Editing a minibinder against a DUF4926 domain-containing protein

The surface covered by this binder is made mostly of beta strands, with aromatic and aliphatic side chains lying among charged and polar ones. It belongs to the target, a DUF4926 domain-containing protein from Actinomycetes, and the sequence shown may be a single domain of it.

Target sequence: MYVETATSLMTHHHIRLQVTGETVRPGDVIDFGGWGYTVVEVVDFSGGRKGLRFDTGEALIVDSADELSAVRAIERR

Starting minibinder, 79 residues: MPSIRLLSQKEFIEAFVEDVVEAVQKRDEEETEKLVREFVRLFSEPEVKVFFERILSKLKLKGDEEAIEIIERFFRRVL

All structures and binding changes here are computed, and none is confirmed by measurement. Each step edits the working design, meaning the best binder so far, and is compared with it.

Step 1. Binder Ser8 sits in a loop and only grazes target Gly57. What does p.Ser8Asn do?

Prediction: Binding is expected to stay about the same, and Ser8 remains. Asn8 is just as marginal against Gly57, so this exchange of small polar residues probably matters little to the interface.

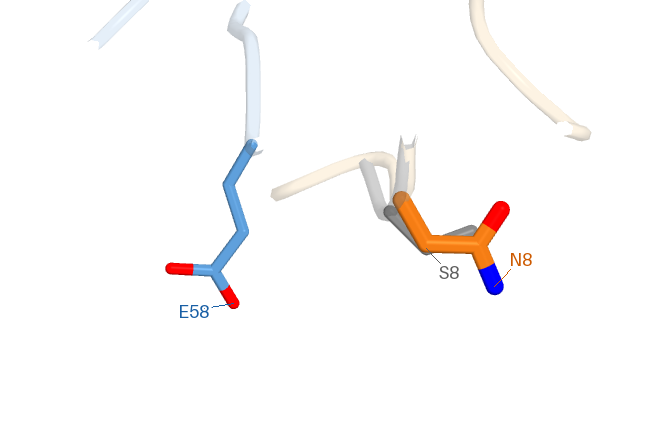
The edit p.Ser8Asn near target Glu58, with the old side chain gray, the new one orange and target residues blue. Dashes in these pictures mark polar contacts in a single prediction; the text counts only contacts that most of the models share.

Step 2. In the binder's first helix, Phe16 rests against target Val43 and Phe45. How does p.Phe16Met fare?

Prediction: The edit is predicted to strengthen binding greatly and enters the working design. Met16 lies against target Phe45, while binder Glu38 gains contact with target Asp44 and binder Arg41 hydrogen-bonds to the backbone of target Val42. Replacing a rigid ring with a flexible chain may let the second helix settle closer.

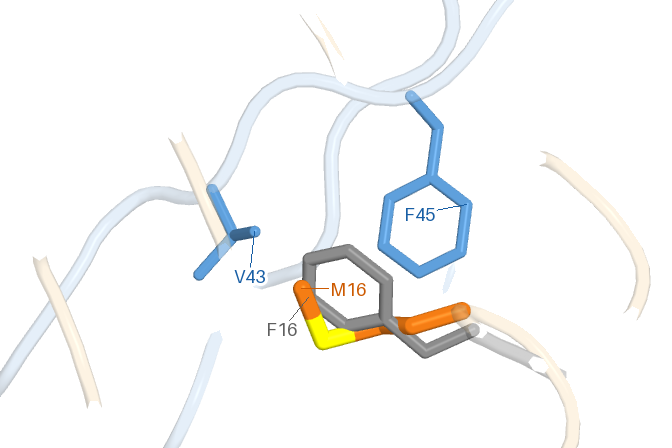
The edit p.Phe16Met with target Val43 and Phe45.

Step 3. On the binder's second helix, Glu31 touches target Ser46 and hydrogen-bonds to the Gly47 backbone, while binder Leu35 meets target Phe45. What follows from p.Glu31Met/p.Leu35Ile?

Prediction: The pair is computed to be roughly neutral and is not kept. Met31 still touches Ser46, but Ile35 leaves Phe45 and only brushes target Asp44. A new salt bridge from binder Lys34 to Asp44 may offset the losses, which include binder Arg41's hydrogen bond.

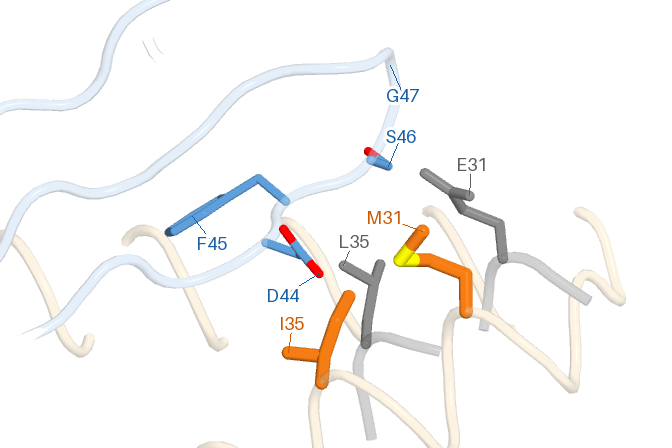
The edits p.Glu31Met/p.Leu35Ile with target Asp44, Phe45, Ser46 and Gly47.

Step 4. Binder Phe12, in the first helix, nestles among target Val43, Phe45, Gly51, Arg53, Ala59 and Ile61, and binder Glu31 meets target Ser46 and Gly47. What happens with p.Phe12Ile/p.Glu31His?

Prediction: Together they are predicted to destabilize the complex severely, and both are dropped. The binder cannot be placed reliably, so its new contacts are unknown. Isoleucine may fill the ring's space poorly, though this step cannot separate the two edits.

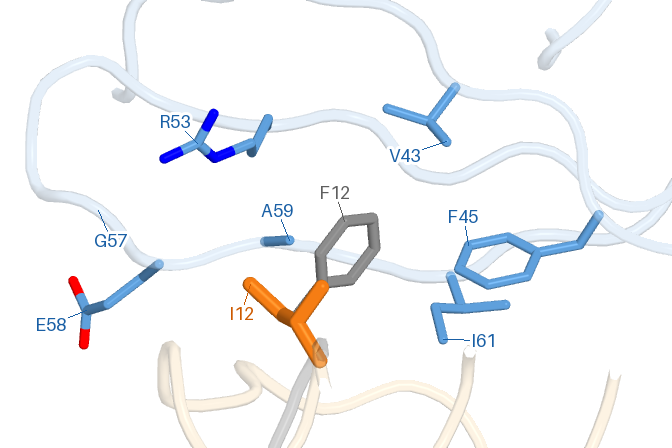
The edit p.Phe12Ile with target residues including Val43, Phe45, Arg53 and Ile61.

Step 5. Binder Phe12 again starts in that largely nonpolar patch. What is the effect of p.Phe12Met alone?

Prediction: This edit is predicted to weaken binding greatly, so Phe12 stays. Met12 reaches target Val43, Phe45, Arg53 and Ala59 but misses Gly51 and Ile61. Glycine leaves room on a strand's surface, and a broad, flat ring probably covers that hollow better than a thin chain.

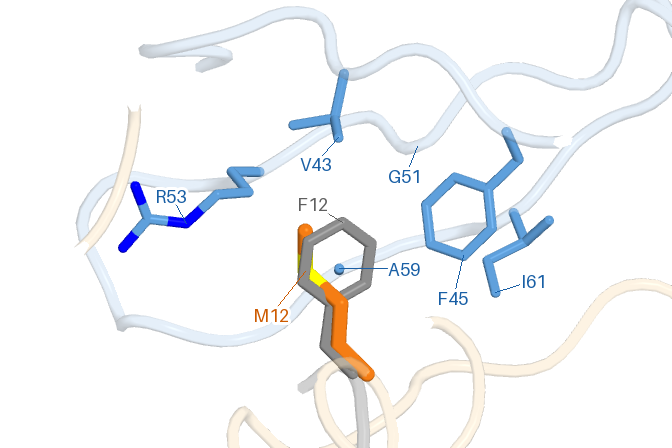
The edit p.Phe12Met with target Val43, Phe45, Gly51, Arg53, Ala59 and Ile61.

Step 6. Leu42, on the binder's second helix, leans on target Glu41 and Val43. Does shortening it with p.Leu42Val matter?

Prediction: No appreciable change in binding is computed, and the working design stands. Binder Val42 keeps both partners and also touches target Arg53, suggesting that a smaller nonpolar side chain suffices here.

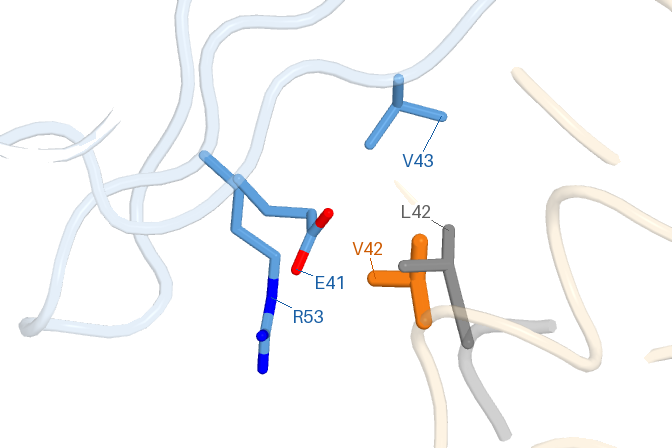
The edit p.Leu42Val with target Glu41, Val43 and Arg53.

Step 7. Binder Lys34, on the second helix, skims target Asp44 and Phe45, while binder Phe12 occupies its hollow. How does p.Phe12Met/p.Lys34Arg compare?

Prediction: The combination is computed to be highly unfavorable and is set aside. Arg34 hydrogen-bonds to the backbone of Asp44 and Phe45, but Met12 again misses target Gly51 and Ile61, and binder Asp19 loses some contacts. Given step 5, Met12 is probably enough to explain the result.

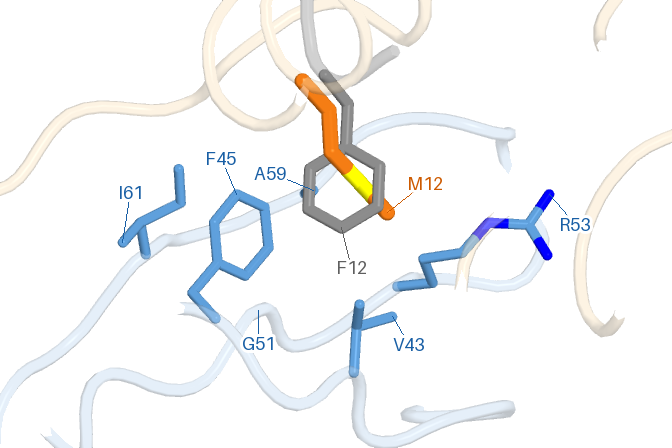
The edit p.Phe12Met amid target Val43, Phe45, Gly51, Arg53, Ala59 and Ile61.

Step 8. Binder Asp19, on the first helix, touches target Phe45, hydrogen-bonds to Ser46 and forms a salt bridge with Arg49. What if it changes along with the ring over target Gly51, in p.Phe12Leu/p.Asp19Thr?

Prediction: These edits are predicted to impair binding severely, and neither is retained. No dependable bound arrangement emerges. Leucine lacks the ring's breadth and threonine lacks the charge to pair with Arg49, so either or both could be responsible.

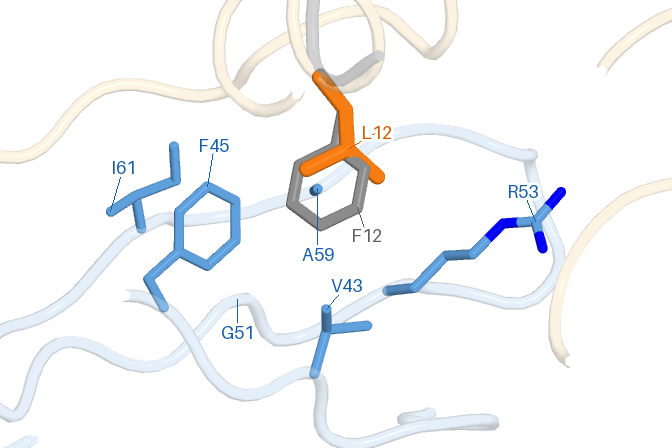
The edit p.Phe12Leu with target Val43, Phe45, Gly51, Arg53, Ala59 and Ile61.

Step 9. Binder loop residue Leu7 shares a backbone hydrogen bond with target Ala59 and lays its side chain on target Ile61. What comes of p.Leu7Gln?

Prediction: Glutamine is predicted to destabilize the complex greatly, so Leu7 stays. The binder's position becomes uncertain. Glutamine could make the same backbone bond, which suggests that the trouble is a polar amide against nonpolar Ile61.

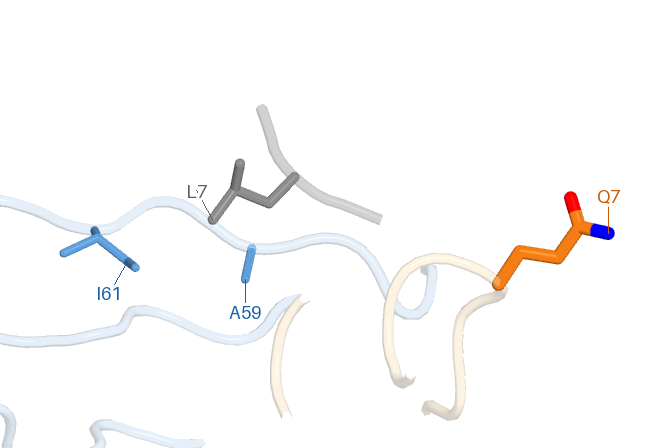
The edit p.Leu7Gln, overlaid on the working design's pose, with target Ala59 and Ile61.

Step 10. Pro46 and Leu61, in the binder's third helix, make no lasting contact with the target. What does p.Pro46Glu/p.Leu61Glu do?

Prediction: The pair is predicted to improve binding, and both edits are carried forward. Neither glutamate engages the target steadily, so contacts do not explain the gain. An effect on the binder's own helix or overall charge is possible.

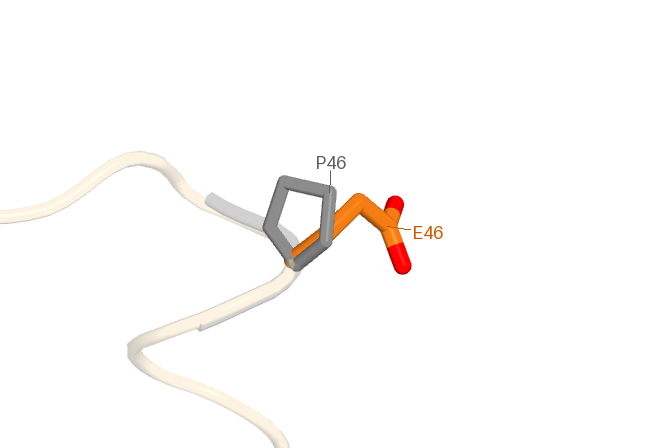
The edit p.Pro46Glu, with no target residue near enough to draw.

Step 11. On the binder's first helix, Ala15 touches target Phe45, and binder Asp19 engages target Phe45, Ser46 and Arg49. What happens when p.Ala15Ile/p.Asp19Glu enlarges both?

Prediction: The larger pair is computed to be strongly unfavorable and is discarded. Ile15 adds contact with target Ile61, and Glu19 keeps the hydrogen bonds and salt bridge. However, binder Gln9 trades its backbone bond to target Gly57 for a bond to Arg53, and binder Met16 and Glu31 lose some packing. The added bulk may shift the helix.

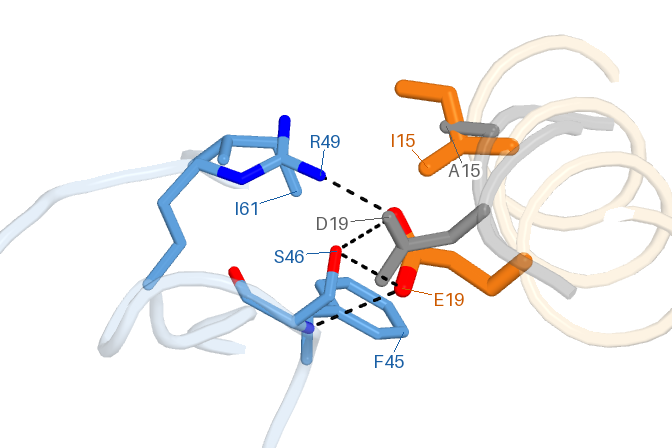
The edits p.Ala15Ile/p.Asp19Glu with target Phe45, Ser46, Arg49 and Ile61.

Step 12. Binder Phe12 touches target Arg53 as well as its nonpolar neighbors. How does p.Phe12Lys fare?

Prediction: Lysine is predicted to weaken binding drastically, leaving the working design unchanged. The model gives no trustworthy placement. A positive charge would probably be costly to bury here, especially beside an arginine.

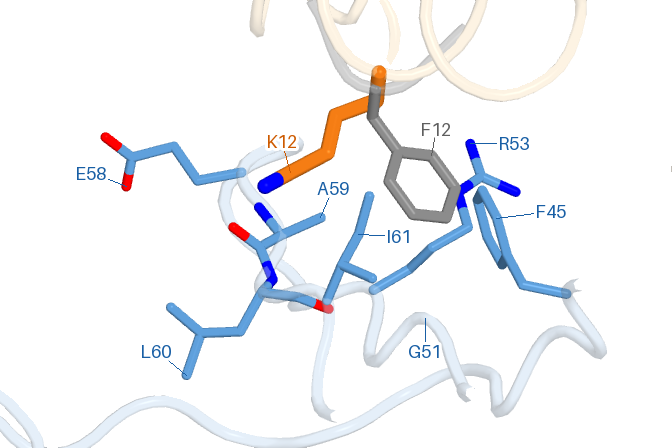
The edit p.Phe12Lys, overlaid on the working design's pose, with target residues including Phe45, Gly51, Arg53 and Ile61.

Step 13. Binder Leu42 contacts target Glu41 and Val43, whereas Phe74, in the binder's fourth helix, has no regular target partner. What results from p.Leu42Val/p.Phe74Ile?

Prediction: Computed binding is essentially unchanged, and neither edit is adopted. Binder Val42 again adds target Arg53, which binder Gln9 and Phe43 also reach, while binder Asp19 loses packing. These shifts may cancel out.

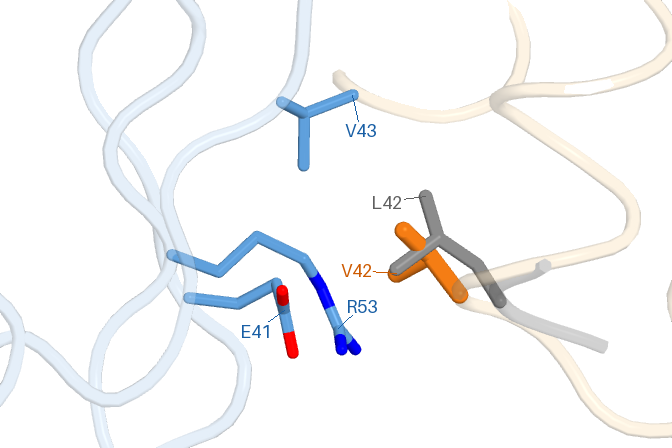
The edit p.Leu42Val beside target Glu41, Val43 and Arg53.

Step 14. Binder loop residue Leu6 lies among target Tyr37, Phe54, Glu58 and Leu60, and binder Phe12 covers the hollow at target Gly51. What about p.Leu6Ala/p.Phe12Ile?

Prediction: This variant is predicted to impair binding greatly and is not kept. Its bound position is unresolved. Both edits remove nonpolar surface, a likely cause, but the share due to Ala6 is unknown.

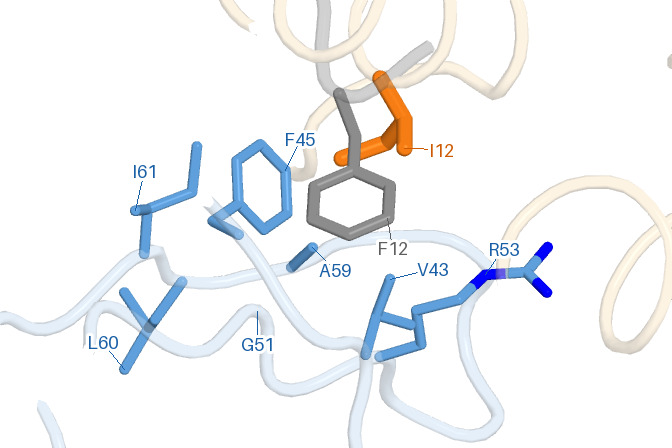
The edit p.Phe12Ile, overlaid on the working design's pose, with target residues including Val43, Phe45, Ala59 and Ile61.

Step 15. Binder Leu42 rests on target Glu41 and Val43, and its loop neighbor Phe43 has no persistent target contact in the working design. Where does p.Leu42Val/p.Phe43Leu lead?

Prediction: The edits are predicted to stabilize the complex, and both join the working design. Binder Val42 keeps the same partners, and Leu43 just brushes target Arg53. Binder Phe39 now meets target Val43 and Phe45, although the first helix gives up some contacts. Smaller side chains may let the second helix lie closer. Since p.Leu42Val was neutral earlier, Leu43 or the pairing probably matters.

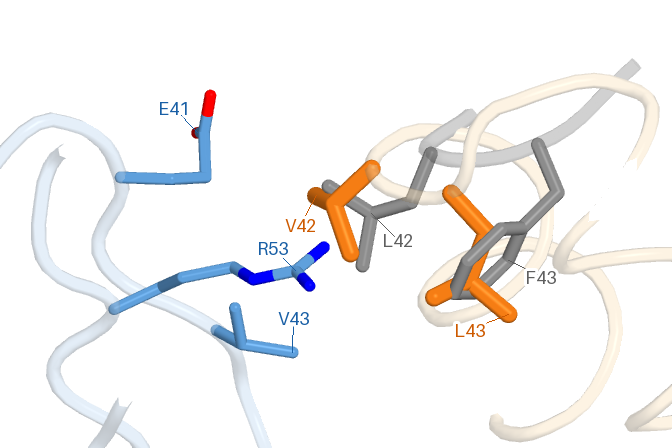
The edits p.Leu42Val/p.Phe43Leu with target Glu41, Val43 and Arg53.

Step 16. Gln9, in the binder's first helix, lightly touches target Arg53 and Gly57. What does p.Gln9Asn change?

Prediction: The edit is computed to be about neutral, so Gln9 remains. Asn9 hydrogen-bonds to Arg53, but such a bond may gain little over those both groups can make with water.

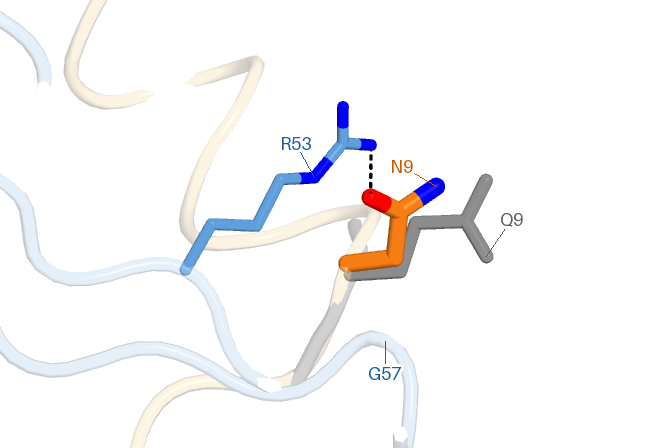
The edit p.Gln9Asn with target Arg53 and Gly57.

Step 17. Binder loop residue Ile4 fits against target Phe32, Leu60, Val62 and Asp66, while binder Val42 meets target Glu41 and Val43. How does p.Ile4Tyr/p.Val42Leu compare?

Prediction: The pair is predicted to weaken binding and is dropped. Tyr4 loses Val62 and Asp66, while Leu42 keeps valine's partners. Binder Leu6 leaves target Leu60, and binder Arg41 and Glu47 lose bonds to target Val42 and Arg53, respectively. Tyrosine may be too bulky, or leucine may undo the fit from step 15.

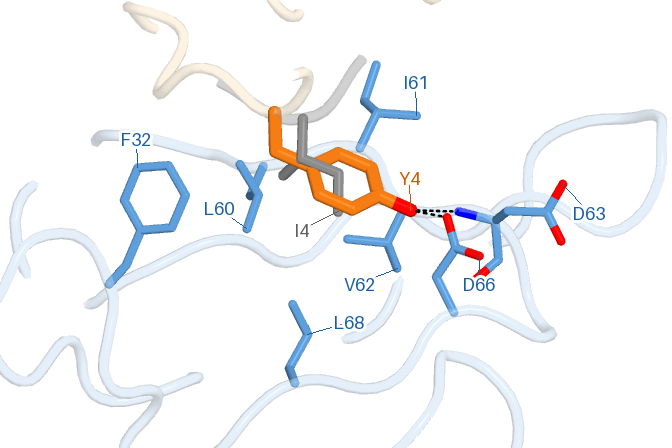
The edit p.Ile4Tyr with target residues including Phe32, Leu60, Val62 and Asp66.

The best design overall comes from step 15 and carries p.Phe16Met/p.Leu42Val/p.Phe43Leu/p.Pro46Glu/p.Leu61Glu. Together these edits are predicted to improve binding greatly over the start, with a confidently modelled interface.

Final sequence: MPSIRLLSQKEFIEAMVEDVVEAVQKRDEEETEKLVREFVRVLSEEEVKVFFERILSKLKEKGDEEAIEIIERFFRRVL

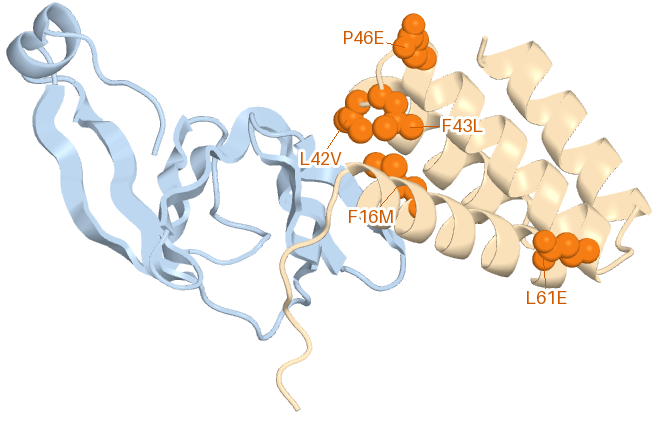
The whole final complex, with the target pale blue, the binder pale orange and side chains that differ from the start as orange spheres.

For this target, the predictions favor close nonpolar packing across its strands. Binder position 12 calls for phenylalanine over target Val43, Phe45, Gly51, Ala59 and Ile61, since every variant replacing it is computed to be highly unfavorable. Binder Leu7 combines a backbone bond to target Ala59 with nonpolar cover for Ile61. Binder Ile4 and Leu6 extend the packing around target Leu60, though neither is edited alone.

Near target Val43 and Phe45, the predictions prefer flexible methionine to phenylalanine at binder position 16, and the smaller Val42 and Leu43 as a pair, with binder Leu35 and Phe39 completing the surface. Binder Asp19, Arg41 and Glu47 supply opposite charges for target Arg49, Glu41 and Arg53, respectively, and the binder's Glu46 and Glu61 are favored together without steady contact. The changes to avoid are a nonaromatic residue at binder position 12, a polar one at 7, and added bulk at 15 and 19 together or at 4 and 42 together. An extra hydrogen bond is not by itself a sign of stronger predicted binding.